# Designing a nanobody against an Emericellopsis proteinase inhibitor

The target is proteinase inhibitor I78 from Emericellopsis, or possibly one domain of it.

Target sequence: MPLINPVQSNPKDSTEEWMNKLMGKTISDSESSATAFSKKDLPEGHRVVGPNTRTTRDINPDRLTISTDEQGIVTNVGFN

Starting nanobody, numbered sequentially along the chain: DVQLVESGGGLVQAGGSLGLSCAASGTISSINFMGWYRQAPGKQREMVATSNKSKYINYADSAKGRFTISRDNAKNTVYLQMNSLKPEDTAVYYCNYLQMNKYGNFDPYWGQGTQVTVSS

Co-folded model of the target and the binder:
């Protein structure tokens, strides 16, 4: 394995760490809570993708992609 | 390359209890997340409980205080103990498994679902 994933724009947090922070929560336009994570604490250039959201086919290894269900609950994250 | 074996669904009276389990096998990574979702007829699938390595546990509000998720990491198995069941808990319950792939992202796997029916 390489020493780190050099393609991440925020070397403090890995994909696993973002999963720990986000899984099972909603993404909020306001403040964080036990059930919601504030958008303002997400890295620049992130995207939130729901079941009906069209995405481009480009791969951006620095972009945190947050997948949600129809109710907005985070089900997966990745850098792509 | 991952197989999920679910068990534990059935018919139970209101106020009763039921335990679900889901074992993952095949090509298993040490970095993974397991959880339970449910879908009632005419409703959207919703999260019930999620867990990683038994440290980061999240419950839907409808499950808190009544449902307990636990994991056996040696067996790659997740459990959902459901107590004080209500008719509104009637749904198909799905095991969800997310496994870190060689690119550092998570591949999702879903079980076939198991029916839980709670009679009044």
């Amino acid at each position: 394995m390489p020493l780190i994933n050099p393609v991440q724009s925020n070397p403090k947090d890995s994909t696993e760490e973002w999963m720990n922070k986000l899984m099972g929560k909603t993404i909020s336009d306001s403040e964080s809570s036990a059930t919601a994570f504030s958008k303002k604490d997400l890295p620049e250039g992130h995207r939130v993708v729901g079941p009906n959201t069209r995405t481009t086919r480009d791969i951006n290894p620095d972009r945190l992609t947050i997948s949600t269900d129809e109710q907005g609950i985070v089900t997966n994250v990745g850098f792509n | 390359d991952v197989q999920l074996v679910e068990s534990g669904g059935g018919l139970v009276q209101a106020g009763g209890s039921l335990g679900l389990s889901c074992a993952a096998s095949g090509t298993i990574s040490s970095i993974n997340f397991m959880g339970w979702y449910r879908q009632a007829p005419g409703k959207q699938r919703e999260m019930v409980a999620t867990s990683n390595k038994s440290k980061y546990i999240n419950y839907a509000d409808s499950a808190k205080g009544r449902f307990t998720i636990s994991r056996d990491n040696a067996k790659n198995t997740v459990y959902l103990q459901m107590n004080s069941l209500k008719p509104e808990d009637t749904a198909v319950y799905y095991c969800n498994y997310l496994q870190m792939n060689k690119y550092g992202n998570f591949d999702p796997y879903w079980g076939q679902g198991t029916q839980v029916t709670v009679s009044s």

All structures and binding effects here are computed estimates, not measurements.

## Trial 1

How does the starting nanobody respond to Y56L+N58V in CDR2 and F106L in CDR3?

The combination is predicted to be neutral, so the starting design stays. L56 adds contact with target M23, while V58 trades a hydrogen bond to the M23 backbone for contact with G24. L106 no longer reaches target E16 but keeps T15, M19 and a backbone hydrogen bond to N76. Gains and losses may roughly cancel.

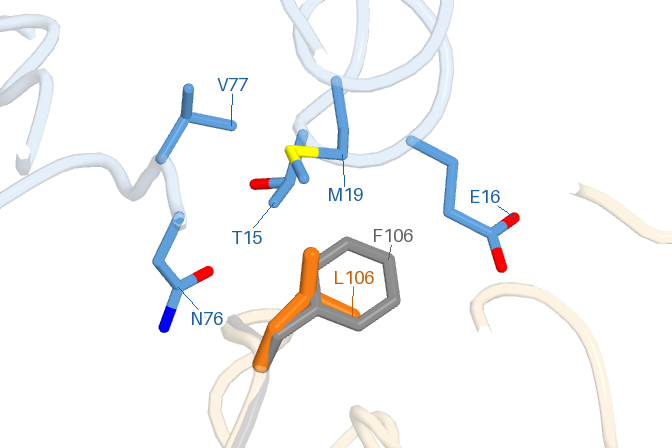
F106L near target T15, E16, M19 and N76, with the old side chain gray, the new one orange and target residues blue. Throughout, dashed lines are the polar contacts of just the one model drawn; some don't hold up in repeat predictions, and the text doesn't count them.

## Trial 2

What happens with Y56H+F106L?

Predicted binding is weaker, and neither mutation is kept. H56 touches target N20 as tyrosine did, and L106 again gives up E16. Binder M100 gains contact with target K12 and T15, so the contacts do not clearly explain the decline.

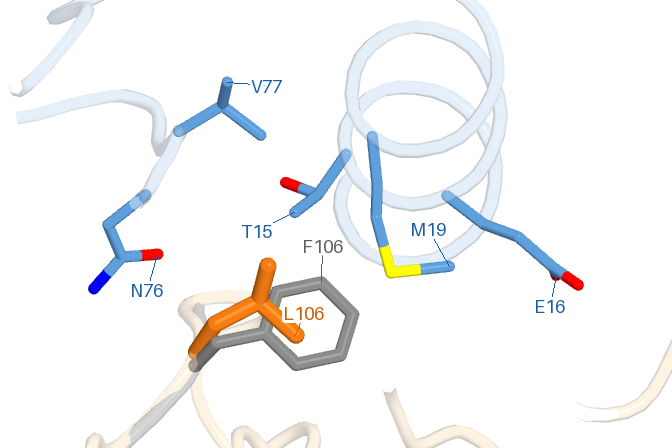
F106L beside target T15, E16, M19 and N76.

## Trial 3

What does T50H+N58V in CDR2 do alongside F106L?

Predicted binding is much stronger, and all three mutations carry forward. H50 and V58 both lie against target M23, whose flexible, nonpolar side chain suits a ring and a small hydrophobic neighbor. L106 retains T15, M19 and N76. New hydrogen bonds join binder N52 to target E16 and binder N105 to target N80.

H50 is a tempting explanation, but trial 1 also differed at position 56, so its effect is not isolated.

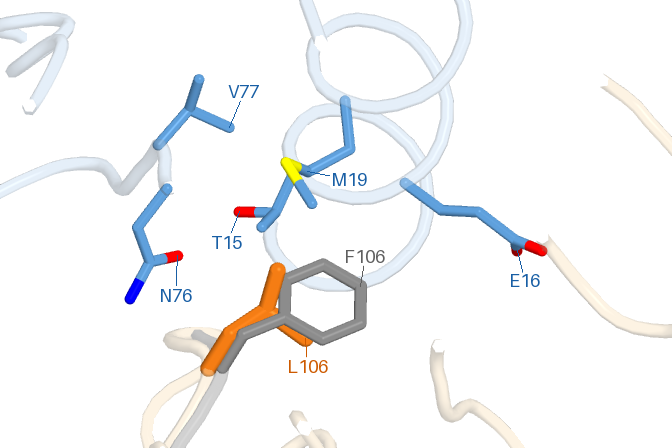
F106L with target T15, E16, M19 and N76 around it.

## Trial 4

How does the best design so far take I31V in CDR1 plus L98F in CDR3?

The pair is strongly disfavored by the calculation. F98 meets target M19 and N76, which leucine only grazed. However, the shorter V31 loses target E16, as does binder N52. The ring may crowd the interface, or the lost helix contacts may matter more.

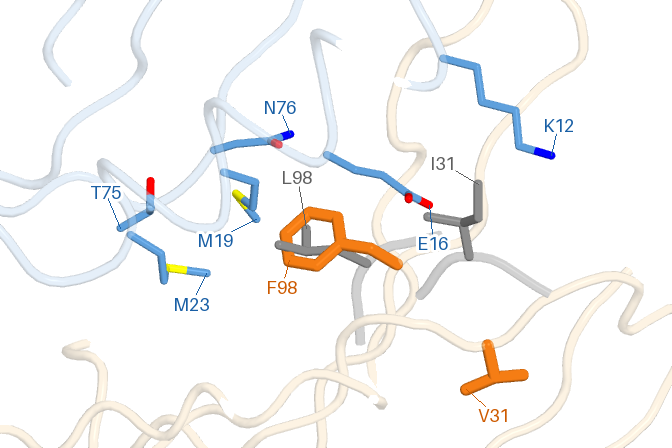
L98F and I31V near target E16, M19 and N76.

## Trial 5

What follows from N52F+L106F, which puts rings in CDR2 and CDR3?

The pair is predicted to be highly deleterious, and the nanobody cannot be placed reliably on the target. Binder N52 had hydrogen-bonded to target E16 and N20, which a phenylalanine side chain cannot do. That loss is a plausible cause, though replacing L106 against target T15 and M19 may contribute.

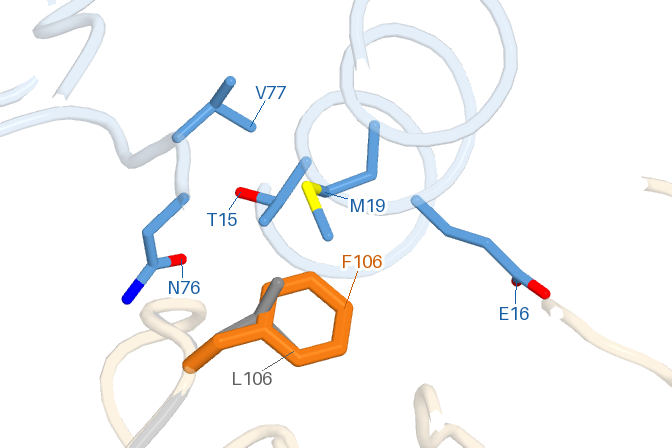
L106F overlaid on the earlier pose, near target T15, E16 and M19.

## Trial 6

How does F33V in CDR1 fare together with Y56Q in CDR2?

Predicted binding is much weaker. Binder F33 had covered target E16 and M19, and Y56 had touched N20. The nanobody now sits differently, with V33 against target I59 and P61 and Q56 against D58. The two broad rings may have helped hold it on the helix.

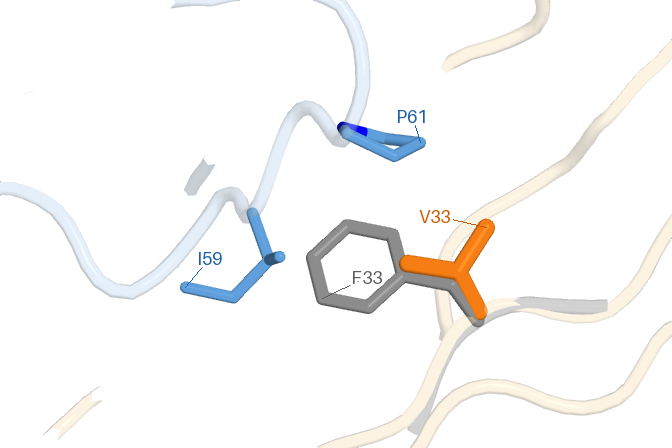
F33V near target I59 and P61, with the old binder overlaid on the new pose.

## Trial 7

What is the effect of L98S+L106Q in CDR3?

The calculation strongly disfavors it and yields no dependable binding arrangement. Binder L106 had rested against target T15 and M19, while L98 lightly brushed M19, T75 and N76. Polar replacements probably give poorer cover to this partly hydrophobic patch between helix and strand.

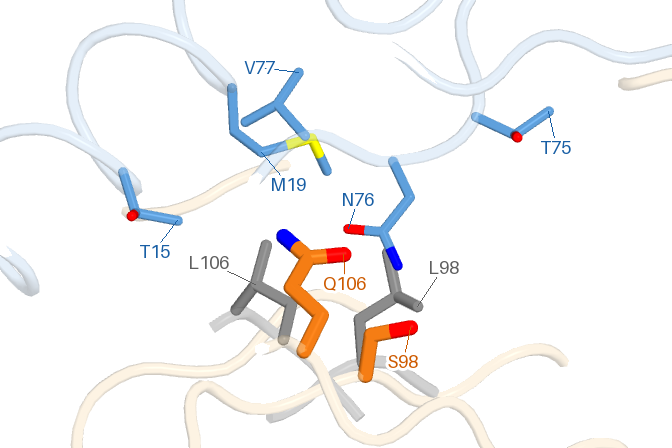
L106Q and L98S overlaid on the earlier pose, near target T15, M19 and N76.

## Trial 8

What comes of N52S in CDR2 with M100Y in CDR3?

Predicted binding is weaker. The short S52 only skims target N20, where asparagine had hydrogen-bonded to both E16 and N20. Y100 keeps target T15 and bonds to the E16 backbone, but loses K12. Binder N105 also loses its bond to target N80, so the new bond apparently fails to repay the losses.

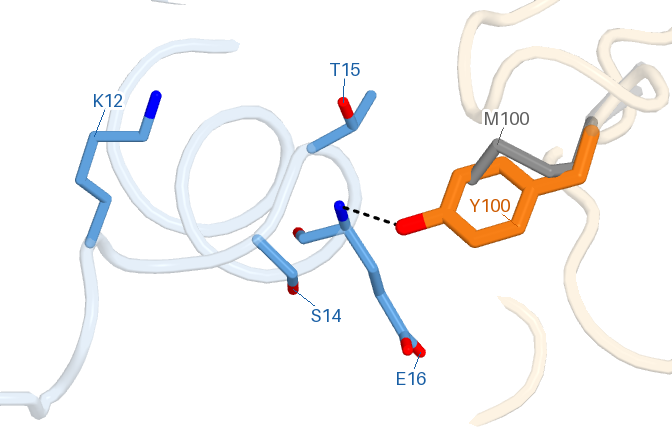
M100Y beside target K12, T15 and E16.

## Trial 9

How do two CDR3 acids, N105D+L106E, affect the design?

They are predicted to be severely deleterious, leaving the docking uncertain. Binder N105 had hydrogen-bonded to target N80 and the F79 backbone, and aspartate lacks its side-chain donor. E106 would bring charge to leucine's place against target M19, near the acidic E16. Either could be costly.

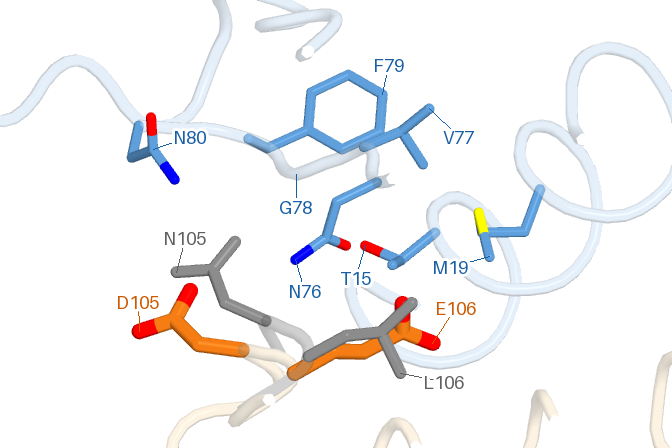
L106E and N105D overlaid on the earlier pose, near target M19, F79 and N80.

## Trial 10

What about Y56D in CDR2 with N101D+G104L in CDR3?

This set is strongly disfavored, and no trustworthy complex emerges. Previously, binder Y56 touched target N20, N101 grazed K12, and the G104 backbone bonded to T15. Leucine may be too bulky so close to the helix, and added negative charge may suit this already acidic target poorly.

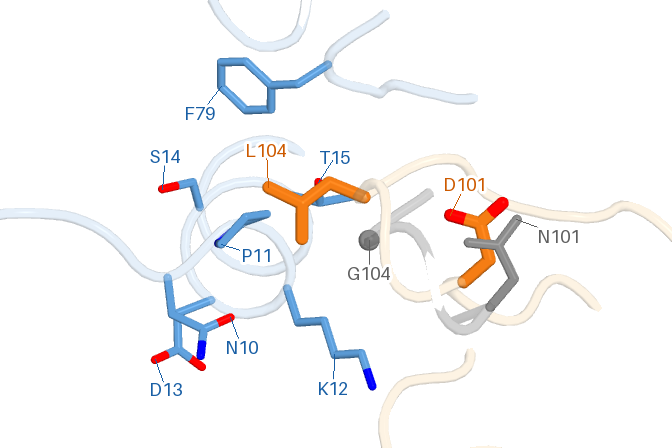
G104L and N101D overlaid on the earlier pose, near target P11, K12 and T15.

## Trial 11

What does L106F+P108A do in CDR3?

Predicted binding falls sharply. F106 adds target E16 to its neighbors but loses the backbone hydrogen bond to N76, and binder N52 loses its bond to E16. Neither residue at 108 consistently touches the target. Because F106 made the N76 bond in the starting design, the ring alone need not break it; removing proline may loosen the loop.

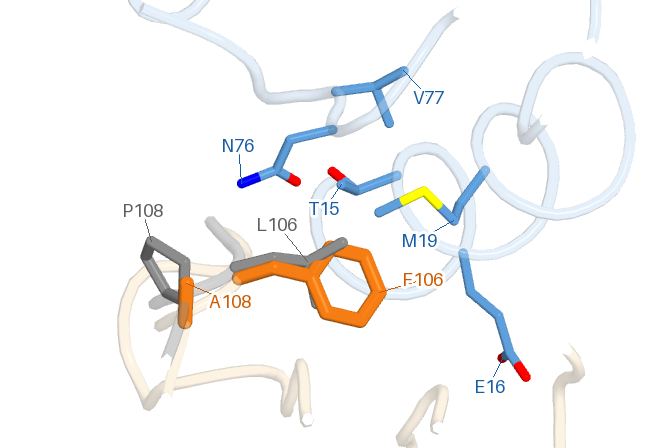
L106F and P108A, with target T15, E16, M19 and N76.

## Trial 12

How does Y56V in CDR2 combine with G104A in CDR3?

The pair is predicted to be beneficial and becomes the best design so far. A104 keeps the backbone bond to target T15 and adds contact with P11 and K12, suggesting room for a methyl group. V56 leaves the interface, yet binder I57, V58 and M47 gain contact with target M23, G24 and T75, respectively.

Either mutation could be responsible, but the Y56 ring is evidently dispensable here.

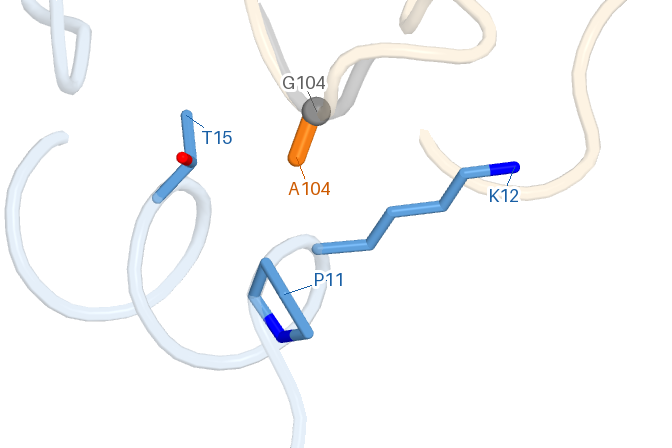
G104A next to target P11, K12 and T15.

## Trial 13

What happens when H50Y in CDR2 and N101E in CDR3 are added?

Predicted binding is far weaker. Y50 still meets target M23, but binder I57 loses M23 and framework M47 loses target T75. The longer ring may push its neighbors away. E101 also gives up asparagine's faint contact with target K12, forming no lasting salt bridge.

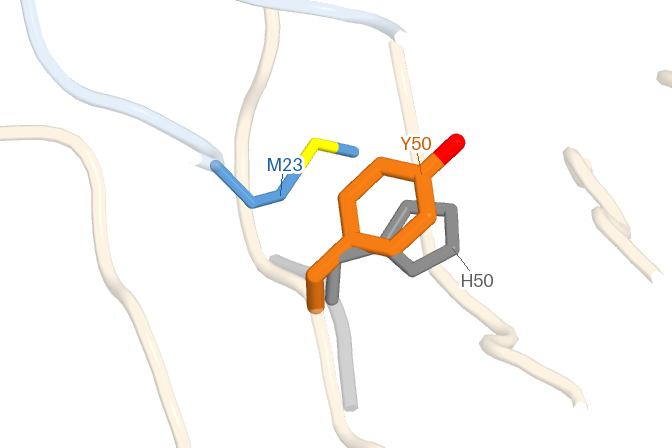
H50Y beside target M23.

## Trial 14

How does I31S+V58L+A104S, spanning all three CDRs, fare?

It is disfavored by the calculation. S31 only brushes target E16, whereas isoleucine lay against both K12 and E16. S104 keeps the T15 bond but loses P11 and K12. L58 touches target M23 as well as G24, while binder Y37 loses T75. Reduced nonpolar contact along the helix is a plausible cause.

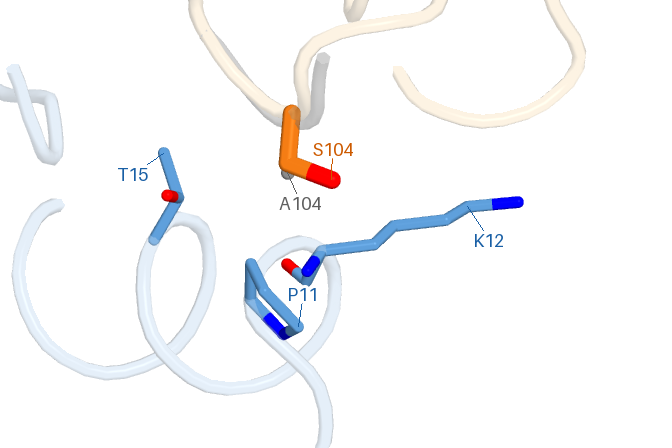
A104S near target P11, K12 and T15.

## Trial 15

What results from I57F in CDR2 with M100Y in CDR3?

The pair is predicted to be strongly deleterious, and the nanobody moves on the target. F57 loses isoleucine's contact with target M23, while Y100 keeps T15 but loses K12, as in trial 8. Binder A104 also parts from P11 and K12. Rigid rings may fit these sites less well than aliphatic side chains.

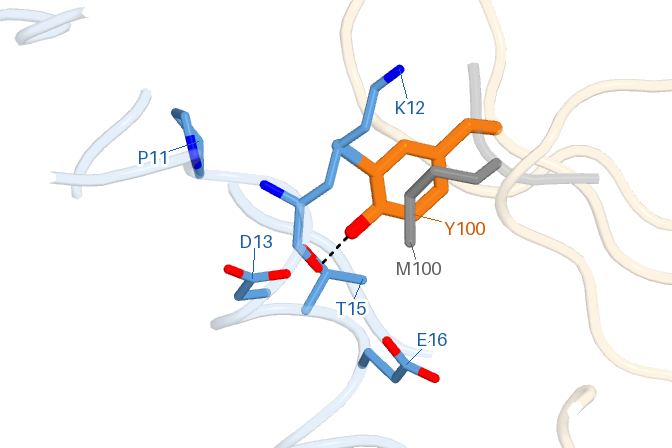
M100Y near target K12, T15 and E16.

## Trial 16

How does F33Q in CDR1 work with H50Y+V58I in CDR2?

Predicted binding is much weaker, with the nanobody repositioned. Q33 keeps target M19 but trades E16 for M23. Y50 spans target M23 and G24, while I58 makes only glancing contacts. Binder M47 and I57 lose the same contacts as in trial 13, and M47 also leaves M23, again suggesting crowding by tyrosine.

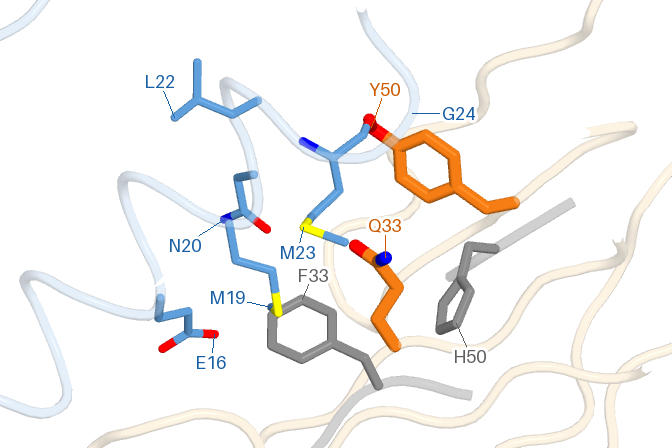
F33Q and H50Y near target E16, M19, M23 and G24.

## The final design

The best design overall comes from trial 12 and carries T50H+Y56V+N58V+G104A+F106L. Its predicted binding is much stronger than the starting nanobody's, and its interface is modelled with confidence.

Final sequence: DVQLVESGGGLVQAGGSLGLSCAASGTISSINFMGWYRQAPGKQREMVAHSNKSKVIVYADSAKGRFTISRDNAKNTVYLQMNSLKPEDTAVYYCNYLQMNKYANLDPYWGQGTQVTVSS

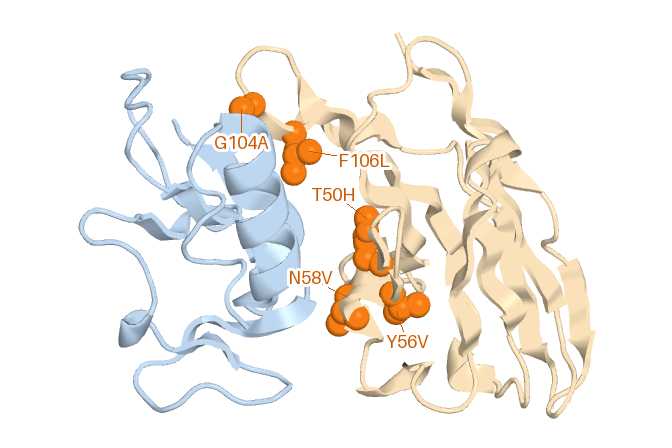
The final complex, with the target pale blue, the binder pale orange and side chains that differ from the start as orange spheres.

## What this target wants

Along the target helix from P11 to N20, the predictions favor nonpolar cover from binder I31, F33, M100 and L106, a small alanine at 104, and asparagine at 52 to hydrogen-bond with N20. Around target M23 and G24, they favor histidine at 50 with aliphatic I57 and V58 and framework M47.

On the target's terminal strand and the residue after it, the favored designs bond the binder's 106 backbone to N76 and N105 to F79 and N80. Framework Y37 and M47 cover target T75, and Q44 meets E70.

The predictions argue against polar or charged residues at 106, added acids in CDR3, smaller side chains at 31 and 33, leucine at 104, and large rings at 50, 52, 57, 98 and 100. Every mutation was tried in combination, so these preferences remain inferences.